The target is a UspA domain-containing protein.

Target sequence: MTEQQAHRFERGTDGPKVIVAGVDGSDSSLRAAAYAAGLARRQGALLAIVYVQPVLAGGAALGAPVADTTEEIAQDLAAQIRESMERIKGIFDIRWEFHTFRGDPYNGLVKAADDLTADAVVVGASEQAGHRFVGSVAVRLVKAGRWPVTVVP

Starting binder sequence: MKIRFILGDEDKDEDDTSEYVADLPDDEVVHAWKLAADPNSELYKDMKKNAGPNIYAQSIIIIPDD

All structures and binding effects described here are computed, and none has been measured.

I62M gives a far better predicted binder than the starting design. In the binder's third strand, I62 pairs its backbone with target F98 and rests against that ring. Methionine keeps both contacts and also reaches target A78 and W96, probably because its longer, flexible side chain fits this hydrophobic patch better. This mutant becomes the working design.

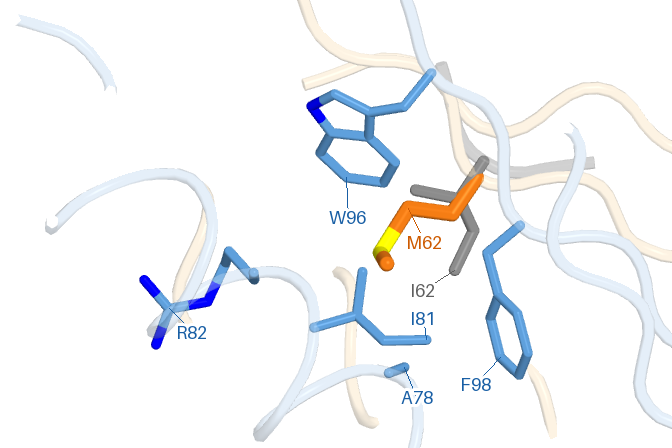
I62M with target A78, I81, R82, W96 and F98, showing the old side chain in gray, the new one in orange and the target in blue. Only one of the repeated predictions is pictured each time, with dashes for its possible hydrogen bonds; only those that persist from model to model count as bonds in the text.

W33N+Y56K+P64I is far inferior by the score. Before mutation, binder W33 in the second helix lies against target A74, A78, F98 and T100, P64 meets target W96, and Y56 has no lasting contact. The mutant cannot be placed reliably on the target. Losing the large tryptophan ring is a plausible cause, but the mutations are not separated.

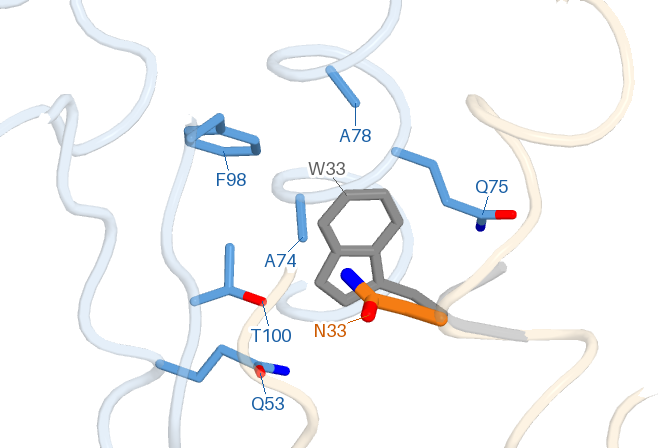
W33N, overlaid on the earlier pose, with target Q53, A74, Q75, A78, F98 and T100.

H31Y is predicted to destabilize the complex greatly. The binder's loop histidine only grazes target Q75, whereas tyrosine settles against it. Meanwhile, binder W33 loses its hydrogen bond to target T100, so the larger ring may gain its contact at a neighbor's expense.

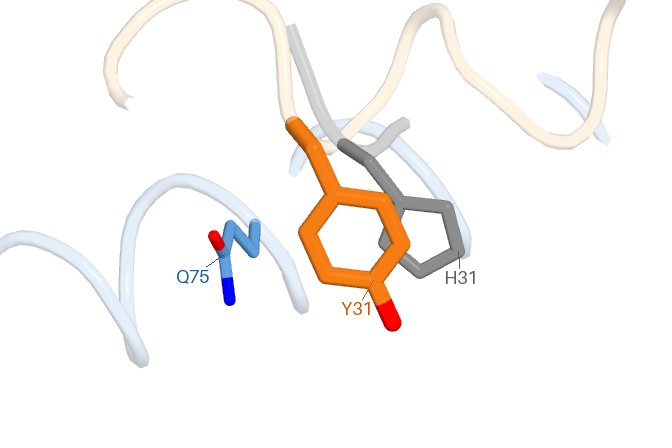
H31Y with target Q75.

With Q58L, the modelled interaction gets weaker. Glutamine and leucine at this third-strand position both just brush target T100, F101 and R102, so the contacts do not explain the loss.

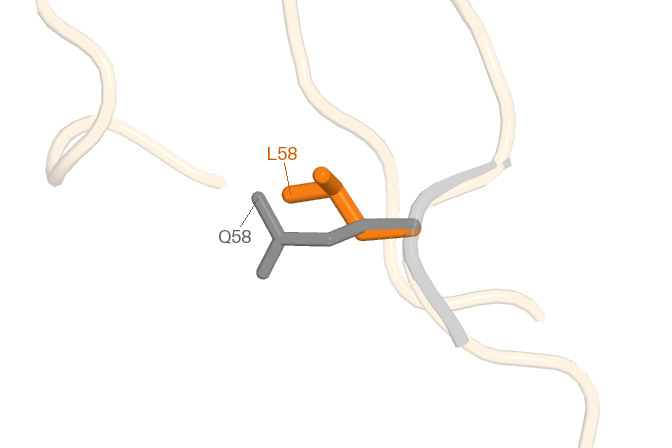
Q58L, with no target residue near enough to be drawn.

I61Y is predicted to be very harmful. Binder I61 lies across E97 and H99 of the target strand, and with tyrosine no dependable binding arrangement emerges. A compact, branched side chain, which favors strand structure, may fit here where a long aromatic one cannot.

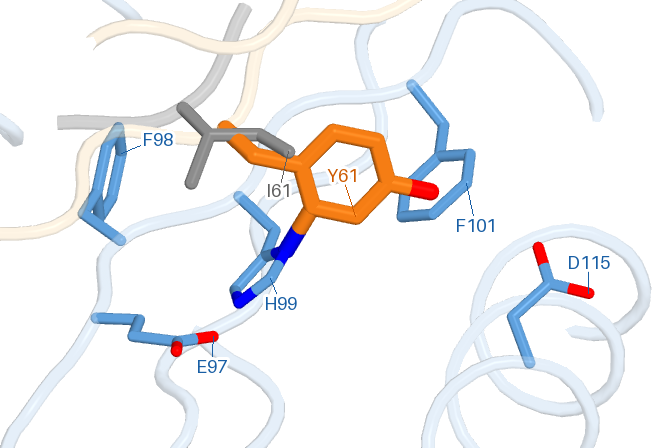
I61Y with target E97, F98, H99, F101 and D115.

V29D+H31Y+W33F makes a much poorer predicted binder. In the binder's first helix, D29 turns a glancing contact with target R82 into a salt bridge, and Y31 again meets target Q75. F33 touches target R102 in place of the tryptophan's broad patch and hydrogen bond, while binder M62 loses target W96. The new charge pairing evidently does not offset the rest, which includes the already unfavorable H31Y.

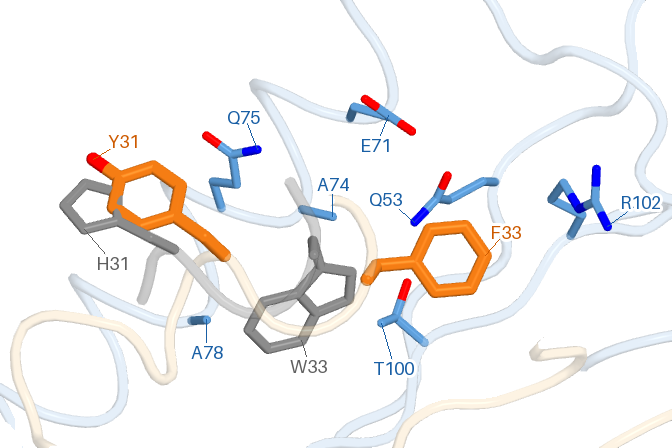
W33F and H31Y with target Q53, E71, A74, Q75, A78, T100 and R102.

I60R is predicted to destabilize the complex severely. Binder I60 pairs through its backbone with target T100, but the arginine mutant has no trustworthy placement. A long, charged side chain may be hard to accommodate where the strands meet, particularly near positively charged target R102.

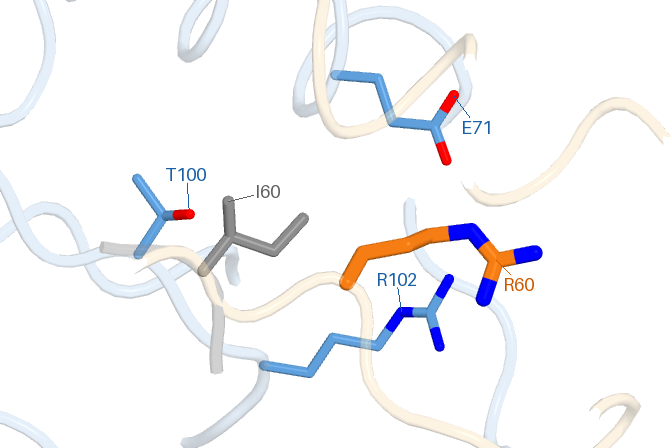
I60R, overlaid on the earlier pose, with target E71, T100 and R102.

With I63K, the modelled interaction gets much weaker. Lysine touches target E97, as isoleucine does, but forms no salt bridge despite the opposite charge. Binder S59 gains contact with target F101, while M1 loses target W96 and V30 loses target A78. Giving up a strand-favoring residue may shift how the binder sits.

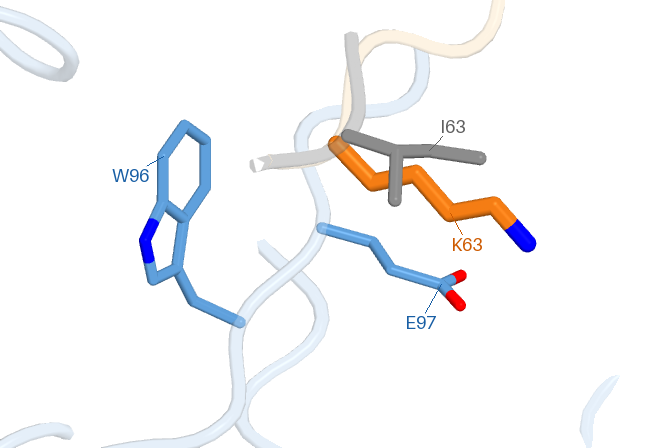
I63K with target W96 and E97.

H31Y+Y56V+Q58W is far inferior by the score. Binder H31 and Q58 touch the target only lightly and Y56 makes no consistent contact, yet the mutant's position on the target becomes uncertain. H31Y is unfavorable alone, so the result says little about the two strand mutations.

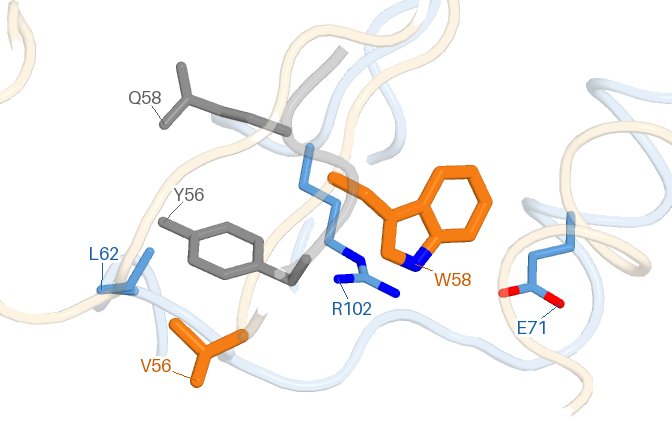
Q58W and Y56V, overlaid on the earlier pose, with target L62, E71 and R102.

P64S is predicted to stabilize the complex. Just beyond the binder's third strand, proline leans on target W96 but has no backbone NH to donate. Serine keeps the contact, pairs backbone to backbone with W96 and adds a hydrogen bond to that residue's main chain. This extension of the strand pairing probably explains the gain, and P64S joins the working design.

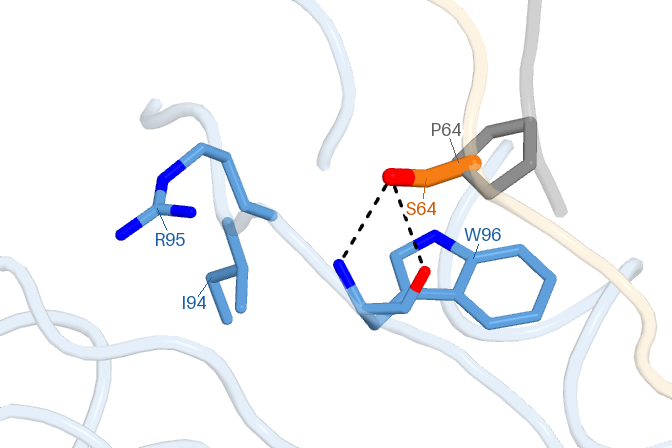
P64S with target I94, R95 and W96.

W33E gives a poorer predicted binder. The tryptophan's contacts with target A74 and T100 give way to a hydrogen bond with target Q53 and a salt bridge with target R102. However, the glutamate also presses against like-charged target E71, and binder K34 loses its contact with target Q75. Repulsion and lost packing may outweigh the new polar bonds.

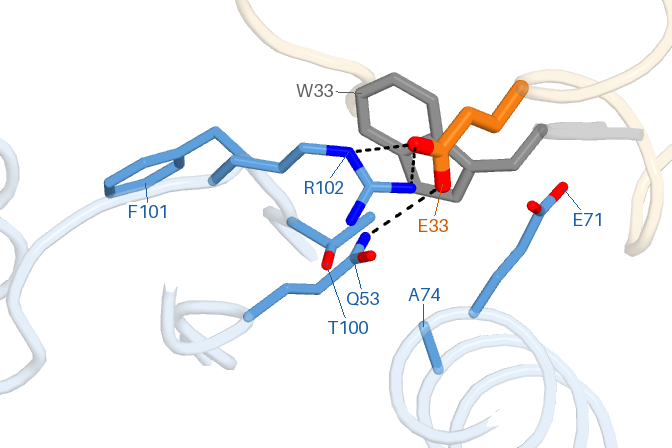
W33E with target Q53, E71, A74, T100, F101 and R102.

V30D+W33E+S59Q+D66N is superior by the score. Binder D30 keeps the valine's contacts with target A78 and A79 and adds a salt bridge to target R82. Where serine only skims the target, Q59 hydrogen bonds to target H99 and rests on F101. E33 makes the same trade as before, and the previously free terminal position, now N66, brushes target R95. Since W33E alone is unfavorable, the other mutations presumably compensate, though none is isolated. All four enter the working design.

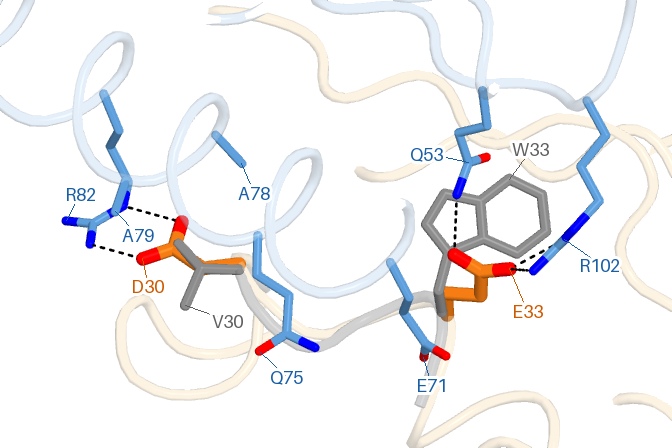
W33E and V30D with target Q53, E71, Q75, A78, A79, R82 and R102.

A22V+V29A+E42D is predicted to be helpful. None of the new side chains holds a contact with the target, and V29A removes a faint one with target R82. Elsewhere, binder D26 gains a salt bridge to R82 and D65 gains one to target K89, while D30 loses target A78 and M62 loses target A78 and F98 side-chain contacts. The benefit appears indirect and cannot be assigned to one mutation. All three are carried into the working design.

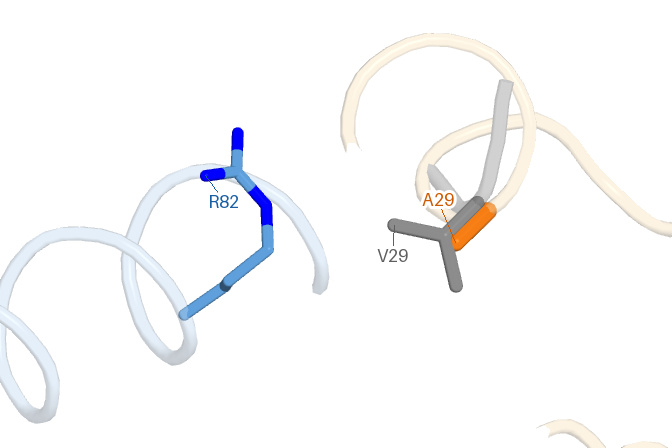
V29A with target R82.

With M1I, the modelled interaction gets weaker. At the start of the binder's first strand, methionine spans target R82 and W96. Isoleucine keeps only R82, probably because it is too short to reach the tryptophan as well.

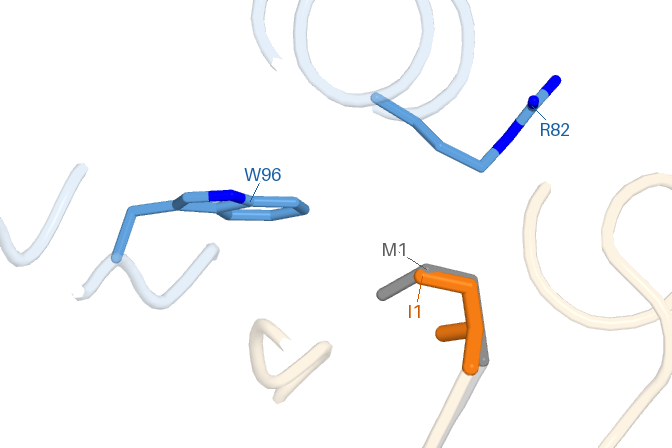
M1I with target R82 and W96.

D30E+E33R+I61Q+M62V is a far poorer predicted binder. The mutant finds no reliable fit, leaving in doubt the original salt bridges to target R82 and R102 and the strand contacts with target W96, E97 and H99. Reversing the charge beside R102 and shortening the methionine are both plausible causes, but their effects cannot be separated.

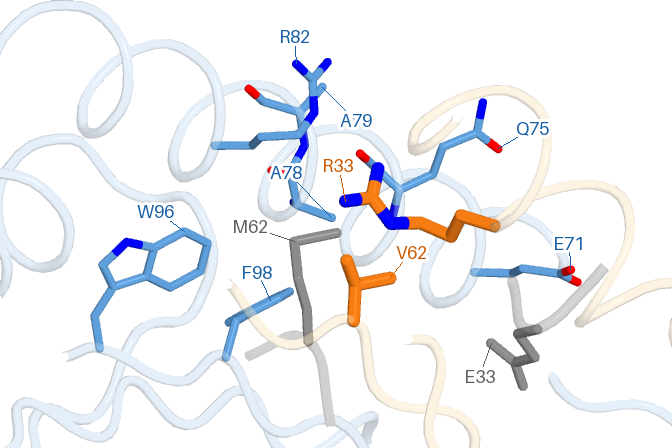
E33R and M62V, overlaid on the earlier pose, with target E71, Q75, A78, A79, R82, W96 and F98.

E33P is predicted to be strongly harmful. Proline gives up the glutamate's hydrogen bond to target Q53 and salt bridge to target R102, and only grazes target E71. Relief from the repulsion with E71 appears too small to compensate, and proline may also distort the binder's second helix.

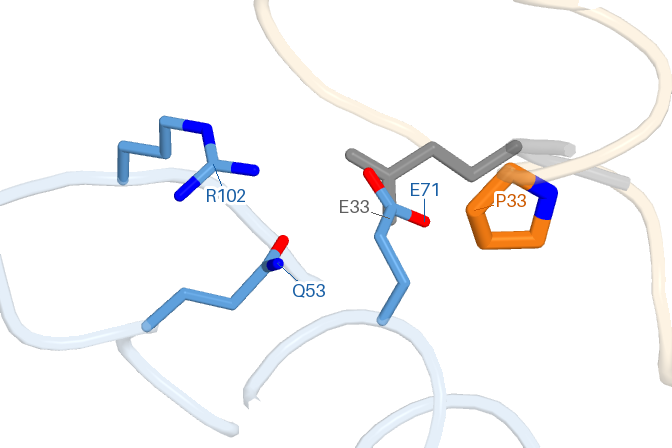
E33P with target Q53, E71 and R102.

I60Y is inferior by the score. Tyrosine keeps the backbone pairing with target T100 and adds side-chain contact with target F98 and T100. The contacts alone do not explain the loss, although the arginine result also suggests that this position suits a compact side chain.

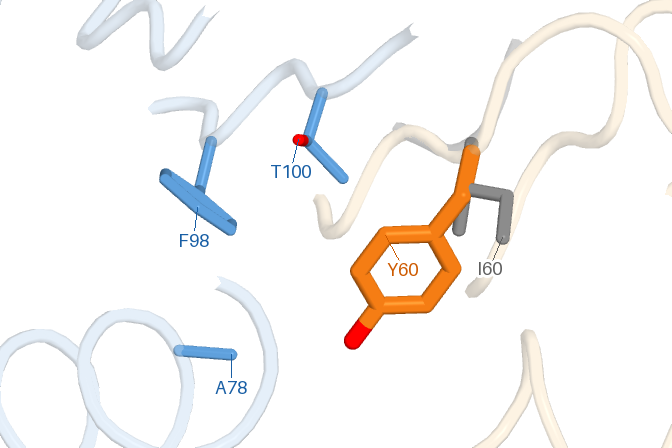
I60Y with target A78, F98 and T100.

D26Q+E33P+Q58Y+I60V is predicted to destabilize the complex substantially. Binder Q26 still touches target R82 but loses the salt bridge, and P33 trades the glutamate's polar bonds for contact with target T100. Y58 gains contact with target F101 and K111, and V60 preserves the backbone pairing. E33P is very unfavorable alone and could account for much of the loss.

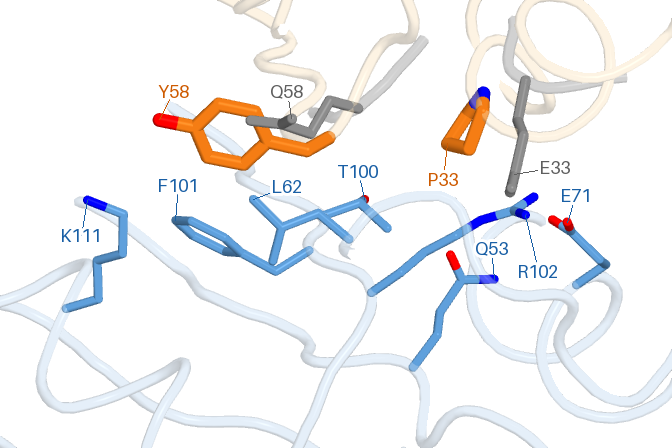
E33P and Q58Y with target Q53, L62, E71, T100, F101, R102 and K111.

The best design overall carries A22V+V29A+V30D+W33E+E42D+S59Q+I62M+P64S+D66N. It is a far better predicted binder than the starting design, and its interface is modelled with confidence.

Final binder sequence: MKIRFILGDEDKDEDDTSEYVVDLPDDEADHAEKLAADPNSDLYKDMKKNAGPNIYAQQIIMISDN

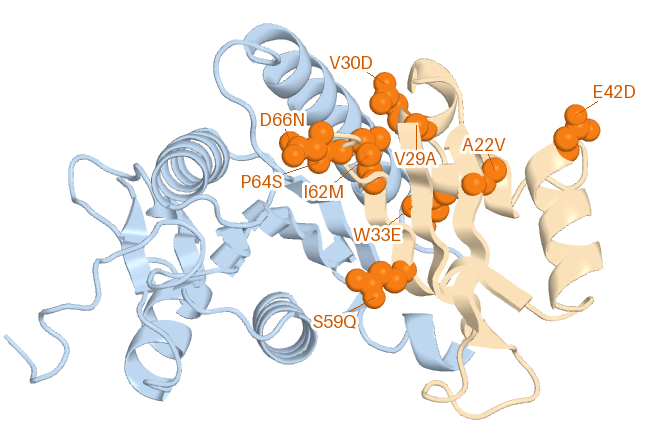
The final complex, with the target in pale blue, the binder in pale orange and side chains that differ from the start as orange spheres.

Against this target, the predictions favor a binder strand whose positions 60, 62 and 64 pair with the backbone of target T100, F98 and W96. They prefer compact, branched isoleucine at binder positions 60, 61 and 63, flexible methionine at 1 and 62 to reach target W96, and serine over proline at 64.

Around that strand, the favored design places binder D26 and D30 against target R82, D65 against target K89, and Q59 against target H99 and F101, though none of these gains is tested alone. Binder position 33 does well either with tryptophan covering the target surface or with glutamate bonding to target Q53 and R102, the latter only alongside other mutations.

The predictions disfavor tyrosine at binder positions 31, 60 and 61, positive charge at 60 and 63, leucine at 58, isoleucine at 1 and proline at 33. Added contact alone is a poor guide, since larger rings can touch more of the target and still weaken the modelled interaction.